The target is a four-helix bundle protein from Bacillota. The site considered here lies along its helices, where a nonpolar patch is bordered by polar and positively charged side chains. The binder is a nanobody (VHH).

Target sequence: MTDQLARAGTSVGANIHEAQYAQSKKDFIAKLEIALKESNETSCWLKLMYETKRIDLASYKYAEKLCGNIRRLLIASCKTAKENPQ

Starting nanobody: QVQLQESGGGLVQAGGSLRLSCAASGRLSDHSVTAWFRQTPGKEREFVAAINEVLGIILYADSVKGRLTISRGNAKNTVSLQMNVLKPDDTAVYYCAALDNPDDDDFDYWGQGTQVTVSS

Computed backbone of the complex, before any changes:
């Protein structure tokens, strides 16, 4: 059950870590947009797991809150990067 | 409810360092994200750095990587922003913010801000 959740979280985290080593503003934004797309896919996957009774409501709510907070962080970071003239 | 309070701002010469601290007066859940933003007059707030311990996530804005470090503070319920090799462009009001509820487009809690001024 948690293997699929761990895989999704690892992918989002990996792209955030890769953004720290970006060689350009474009590369930084690209890495964050990949992480953002994957966080959206994680949210869809969490909903499916809950609807098919693979996880209970409490686990779903916890994981969705965490995913949503990371998503909003990524949106804020992307906005700053796109608006920063550097 | 959670209240955030920044400290450690001030005036520093270019090339200098400052350590900002953000103290939370209440409980933040482990799914929360604590972040620093900054704002110069006439501009929108810009993201600086964020941390979430559960996922081991630390994220910096591209413009500040290598010079700023976010970490847990030494005191309970604190997050620190170590700022090194400061430049006049780093002059801004620095805000601590926290995400604890994903329902909104913006961060849930904001501090009052602390002024950082970097003179050449």
């Amino acid at each position: 059950m948690t293997d699929q959740l761990a895989r999704a979280g690892t992918s989002v985290g990996a792209n955030i870590h890769e953004a720290q080593y970006a060689q350009s503003k474009k590369d930084f934004i690209a890495k964050l947009e990949i992480a953002l797309k994957e966080s959206n896919e994680t949210s869809c996957w969490l909903k499916l797991m809950y609807e098919t009774k693979r996880i209970d409501l409490a686990s779903y709510k916890y994981a969705e809150k965490l995913c949503g907070n990371i998503r909003r962080l990524l949106i804020a970071s992307c906005k700053t990067a796109k608006e920063n003239p550097q | 409810q959670v209240q955030l309070q920044e400290s450690g701002g001030g005036l520093v010469q270019a090339g200098g360092s400052l350590r900002l601290s953000c103290a939370a007066s209440g409980r933040l859940s482990d799914h929360s994200v604590t972040a620093w933003f900054r704002q110069t007059p006439g501009k929108e707030r810009e993201f600086v750095a964020a941390i979430n311990e559960v996922l081991g996530i630390i994220l910096y804005a591209d413009s500040v990587k290598g010079r700023l470090t976010i970490s847990r503070g030494n005191a309970k319920n604190t997050v620190s922003l170590q700022m090194n090799v400061l430049k006049p462009d780093d002059t801004a009001v620095y805000y601590c913010a926290a995400l604890d509820n994903p329902d909104d487009d913006d961060f849930d809690y904001w501090g009052q801000g602390t002024q950082v001024t970097v003179s050449s």

Residues are numbered sequentially along each chain, not by an antibody scheme. At the start, the binder's CDR1 lies near target Y62, K65, L66 and N69, CDR2 covers target I16, F28, L66, I70 and L73, and CDR3 runs past target R72. The framework also reaches the target, around Q20 and from L73 to T80.

All structures and binding outcomes are computational estimates, and none has been measured. Each mutant is made from, and compared with, the working design, meaning the best binder so far.

## Mutant 1: P102->L

The change P102->L is made in CDR3, and predicted binding stays about the same. Leucine keeps proline's contacts with target K65 and G68 and also reaches E64. Binder V33 gains target L73, while binder D106 loses its backbone hydrogen bond with target R72, so gains and losses may offset each other. The change is not kept.

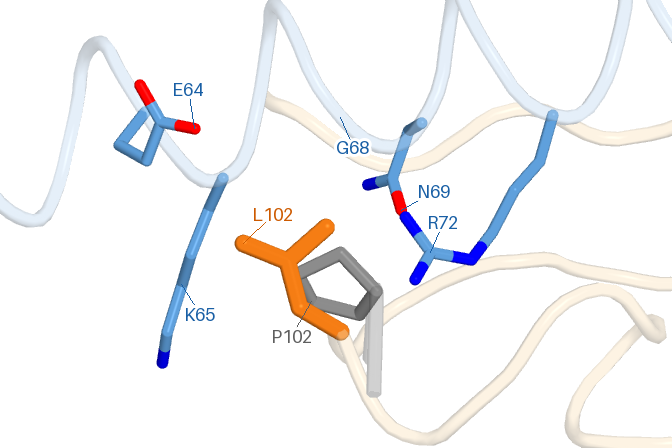
P102->L, with the old side chain in gray, the new one in orange, and target E64, K65, G68, N69 and R72 in blue. In every panel, a dashed line is a polar contact in that particular model; the text counts only contacts that most of the models share.

## Mutant 2: D103->R

The model estimates that D103->R, in CDR3, greatly diminishes binding. The aspartate only grazes target R72, yet the mutant cannot be placed reliably on the target. A plausible cause is repulsion from a positive charge introduced near that arginine. D103 stays.

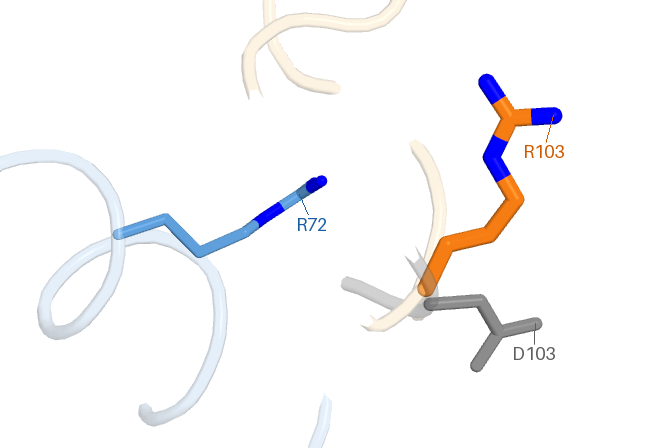
D103->R laid onto the earlier design's pose, beside target R72.

## Mutant 3: P102->D

The computed outcome of P102->D for engagement of the target is essentially no change. Proline's contacts give way to a glancing approach to target K65 and R72, with no salt bridge. Binder H31 gains target Y62, and binder D106 loses its backbone bond with target R72. Proline appears dispensable, but stays in the working design.

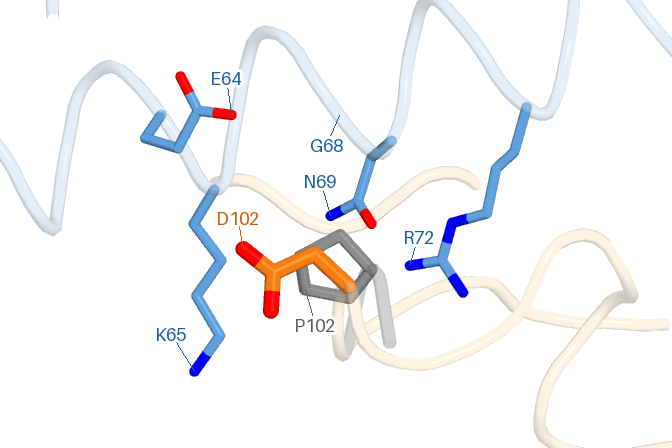
P102->D with target E64, K65, G68, N69 and R72.

## Mutant 4: D103->E/D105->E

CDR3 receives D103->E/D105->E, and the predicted outcome is an improvement. Both aspartates only brush target R72. Afterwards, binder E103 has no stable contact, but E105 forms a backbone hydrogen bond with that arginine. Binder H31, V33 and V54 also gain target Y62, L73 and L66, respectively. Longer side chains of the same charge may let the loops settle better, though neither change is isolated. Both are carried forward.

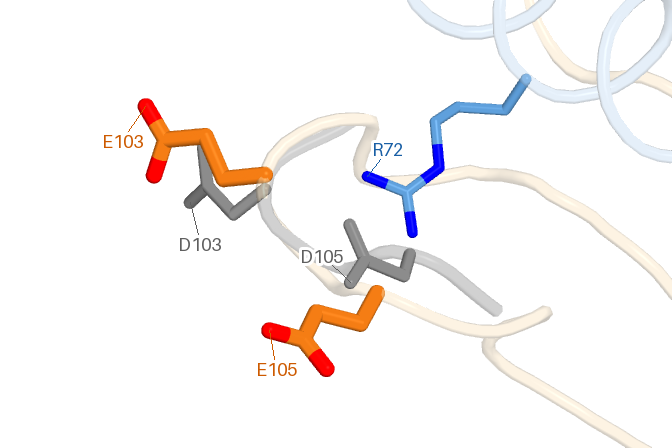
D103->E/D105->E beside target R72.

## Mutant 5: H31->Y/V33->D

The model estimates that H31->Y/V33->D, in CDR1, diminishes binding. Histidine lies against target Y62, K65 and L66 and has a backbone hydrogen bond with N69, whereas tyrosine merely skims K65. Binder D33 trades valine's contacts with target N69 and L73 for a salt bridge to R72, and the nanobody sits differently. The new charge pair apparently cannot repay the lost fit, and neither change is kept.

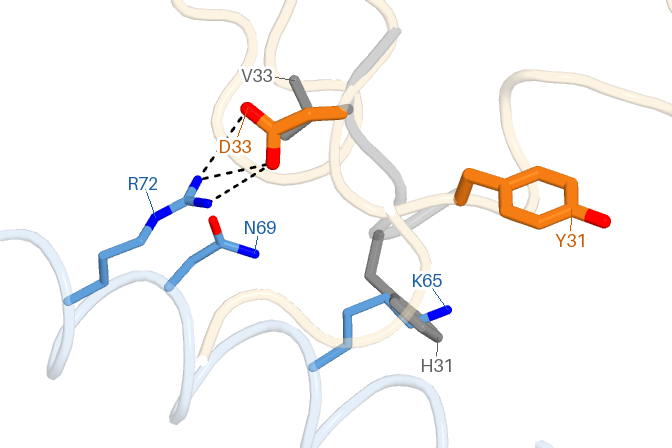
H31->Y/V33->D with target K65, N69 and R72, the old binder laid onto the new pose.

## Mutant 6: L59->V/P102->H

The expected outcome of L59->V/P102->H for engagement is a large loss. Binder L59, in CDR2, normally nestles among target I16, F28, L32 and L73, while binder P102 meets target K65 and G68. The mutant has no dependable placement. Valine may be too short for the nonpolar cluster, although histidine could also contribute. Both are discarded.

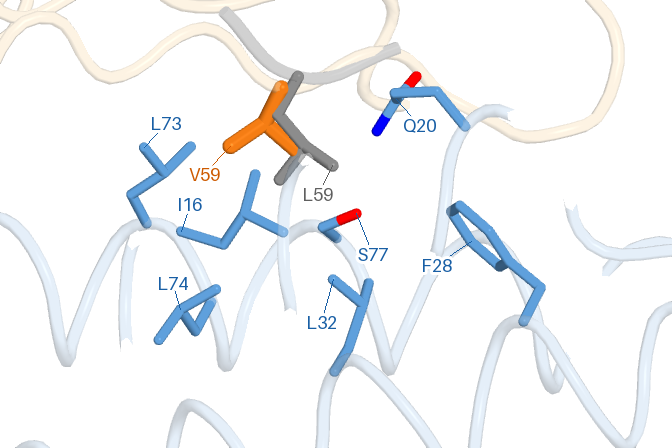
L59->V among target residues including I16, F28, L32 and L73.

## Mutant 7: A50->P/L59->A

With A50->P/L59->A in CDR2, predicted binding declines steeply. Binder A50 and L59 both touch target L73 beforehand, and no trustworthy bound arrangement emerges afterwards. Alanine removes most of leucine's nonpolar surface and proline may distort the strand, so either could be responsible. The working design stands.

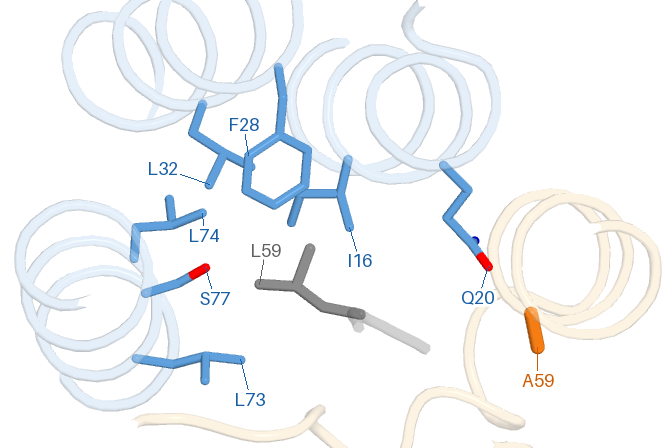
L59->A laid onto the earlier design's pose, near target I16, F28, L32 and L73.

## Mutant 8: L59->F/L99->I

The model estimates that L59->F/L99->I sharply weakens binding. Binder L99, in CDR3, ordinarily rests against target N69, R72 and L73, sharing the last with binder L59. The mutant's position is too uncertain to assign contacts. Both replacements are nonpolar, which suggests that shape matters at one or both positions. The leucines remain.

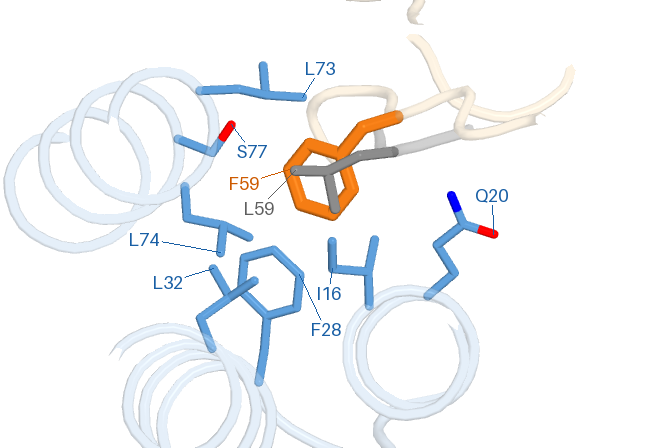
L59->F with target residues including I16, F28, L32 and L73.

## Mutant 9: H31->L

The computed outcome of H31->L for engagement is a loss. Leucine preserves histidine's contacts, and binder D100 gains a salt bridge and a backbone hydrogen bond with target K65. However, binder D30 loses its hydrogen bond and packing with target Y62, and binder V54 leaves target L66. Histidine may help position its neighbors, and it is retained.

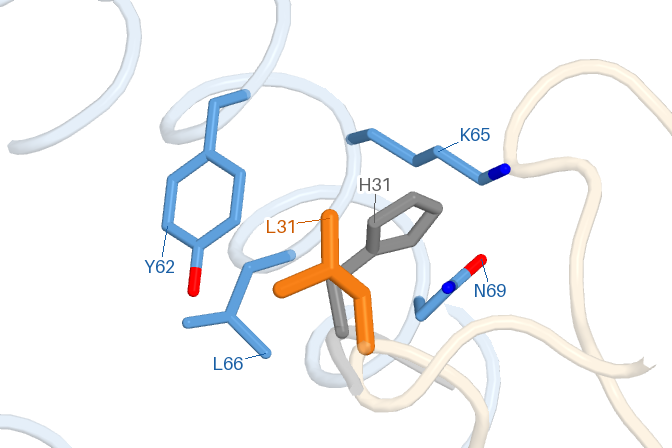
H31->L with target Y62, K65, L66 and N69.

## Mutant 10: N101->D/P102->G

CDR3 receives N101->D/P102->G, and predicted binding improves. Where asparagine hardly reaches target N69, aspartate makes a backbone hydrogen bond with target K65. Glycine exchanges proline's packing for a backbone bond with target R72, and binder D100 gains one with target N69, although binder V54 loses target L66. A more flexible loop may form these bonds more easily, but the credit belongs to the pair. Both changes enter the working design.

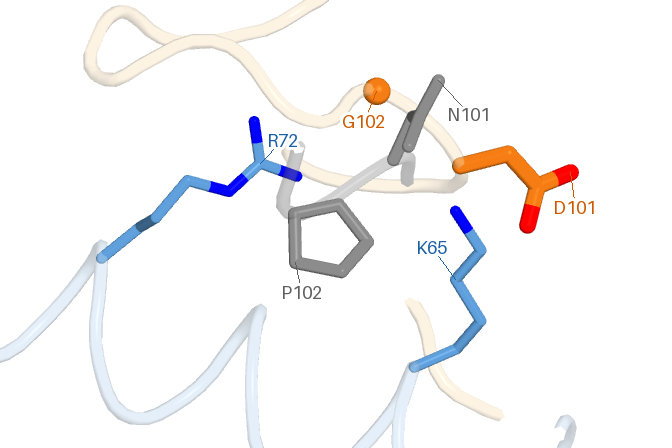
N101->D/P102->G with target K65 and R72, the old binder laid onto the new pose.

## Mutant 11: D30->G/L55->H

The model estimates that D30->G/L55->H greatly reduces binding. Binder D30, in CDR1, hydrogen bonds to target Y62, and binder L55, in CDR2, covers target L66 and I70. Glycine removes the bonding side chain, histidine brings polarity to a nonpolar surface, and no convincing complex results. Either change could explain this, and both are dropped.

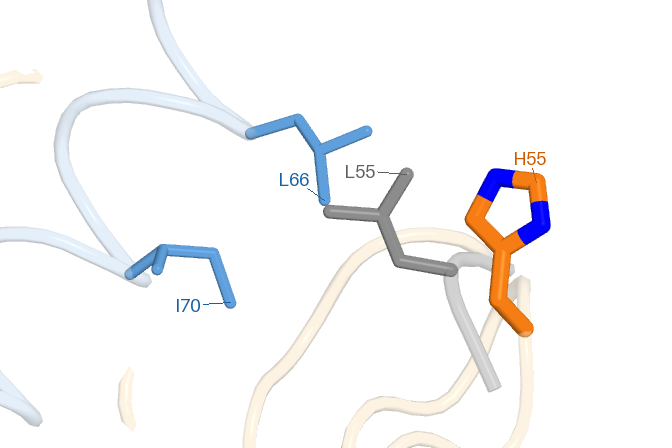
L55->H laid onto the earlier design's pose, beside target L66 and I70.

## Mutant 12: D104->G

The expected outcome of D104->G for engagement is no appreciable change. This CDR3 position keeps its backbone hydrogen bond with target R72, suggesting that the bond does not need the acidic side chain. Binder H31 loses contact with target Y62. The change is not adopted.

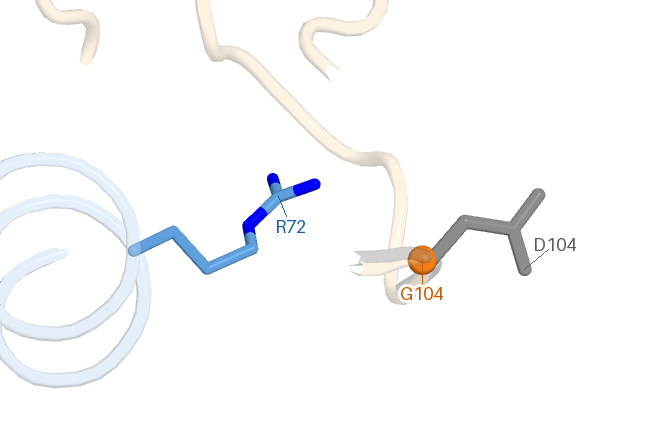
D104->G beside target R72.

## Mutant 13: N52->E

The change N52->E is made in CDR2, and the predicted outcome is an improvement. Asparagine touches target I70, whereas glutamate spans both L66 and I70, and binder V54 regains target L66. No salt bridge appears, so the benefit probably reflects the longer side chain's reach more than its charge. The change is carried forward.

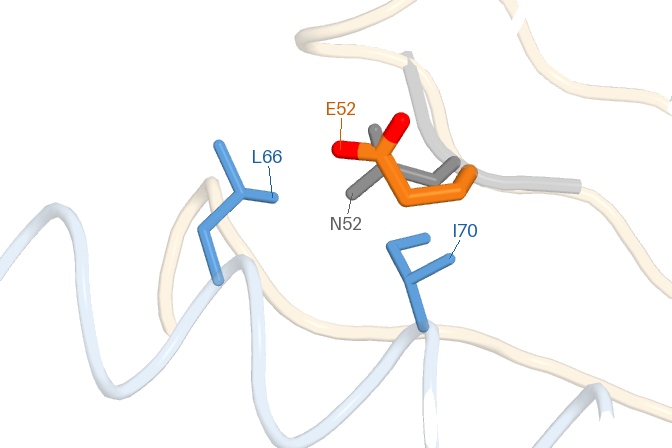
N52->E with target L66 and I70.

## Mutant 14: E105->Y/D108->H

The model estimates that E105->Y/D108->H, in CDR3, severely diminishes binding. Binder E105 by now leans on target I75, as does the tyrosine, but histidine forfeits the salt bridge from binder D108 to target R72. Binder D106 also loses its backbone bond with that arginine, and binder L99 loses target L73, while binder L59 gains target S77. A looser hold on the arginine is a likely cause, though the changes are not tested separately. Neither is kept.

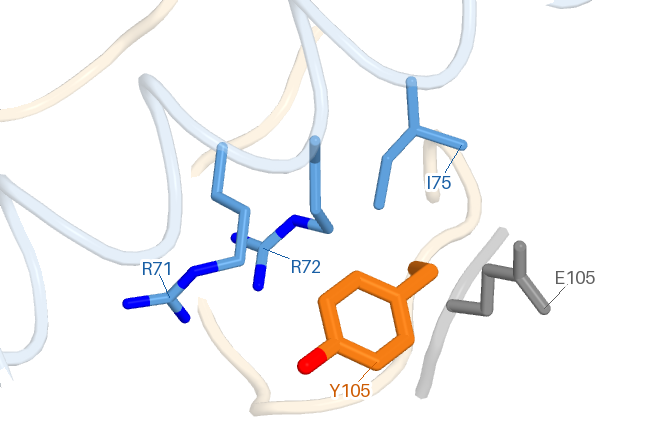
E105->Y with target R71, R72 and I75.

## Mutant 15: V54->W

The computed outcome of V54->W for engagement is a loss. Tryptophan, like valine, meets target L66, but its CDR2 neighbors pull away: binder E52 and I57 lose target I70, and binder L55 loses target L66. Although binder V33 gains target L73, the bulky ring seems to crowd the loop. Valine stays.

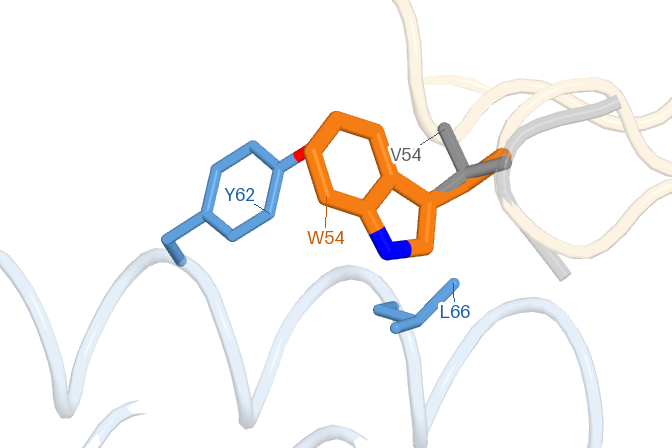
V54->W beside target Y62 and L66.

## Mutant 16: S32->E/L59->F

With S32->E/L59->F, predicted binding falls sharply. In CDR1, serine's faint contact with target N69 disappears. Phenylalanine keeps target I16 and L73 but exchanges F28 and L32 for L74. Binder F47 shifts from packing against target L73 and T80 toward A76, and binder H31 loses target L66. Gains by binder V33 and Y60 apparently cannot compensate, and the pair is rejected.

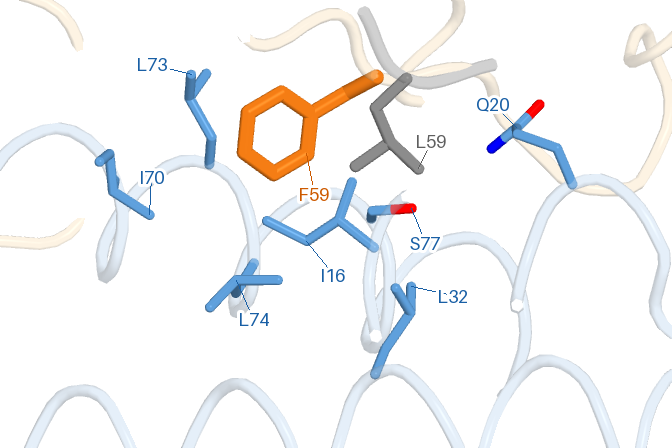
L59->F with target residues including I16, L32, L73 and L74.

## Mutant 17: L59->I/D100->W

The model estimates that L59->I/D100->W greatly weakens binding. Isoleucine likewise gives up target F28 and L32 for L74, while tryptophan in CDR3 loses the backbone bond with target N69. Binder F47 shifts as in the previous mutant and binder F37 leaves target A76, despite gains by binder V33 and Y60. Even an isomer of leucine may fit poorly, though tryptophan could share the blame. Neither change is kept.

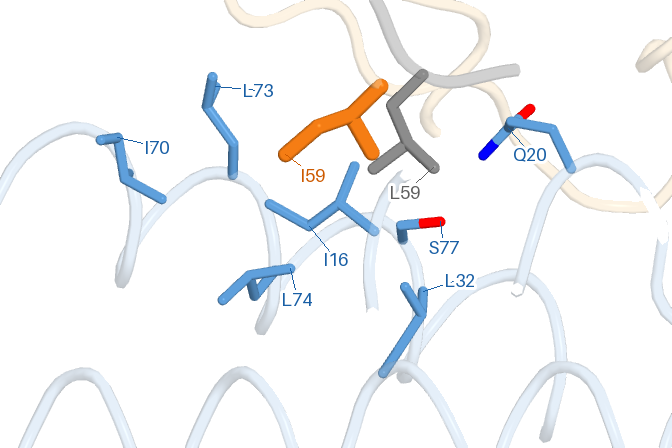
L59->I with target residues including I16, L32, L73 and L74.

## What the predictions favor

The best design is mutant 13, which carries N52->E/N101->D/P102->G/D103->E/D105->E. It is predicted to bind far better than the starting nanobody, with moderate confidence in the modelled interface.

Final sequence: QVQLQESGGGLVQAGGSLRLSCAASGRLSDHSVTAWFRQTPGKEREFVAAIEEVLGIILYADSVKGRLTISRGNAKNTVSLQMNVLKPDDTAVYYCAALDDGEDEDFDYWGQGTQVTVSS

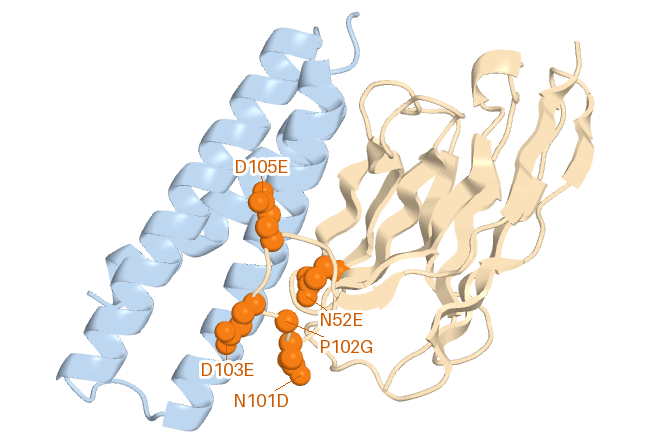
The whole final complex, with the target in pale blue, the binder in pale orange and side chains that differ from the start as orange spheres.

The predictions favor closely fitting nonpolar side chains over the target's hydrophobic patch. Binder L59 meets target I16, F28, L32 and L73, with binder F47, A50 and L99 also surrounding the last. Target L66 and I70 suit moderately sized nonpolar residues at binder positions 54, 55 and 57, together with glutamate's reach at 52. At the edges, binder D30 and H31 hold target Y62, and framework E44 pairs with target K79, a contact no mutant tests.

Around target R72, the predictions favor an acidic, flexible CDR3 that offers backbone hydrogen bonds and a salt bridge from binder D108. In the binder, they argue against arginine at 103, tryptophan at 54 and leucine at 31. Replacing L59 or removing D108 also looks unwise, although that evidence comes entirely from paired changes.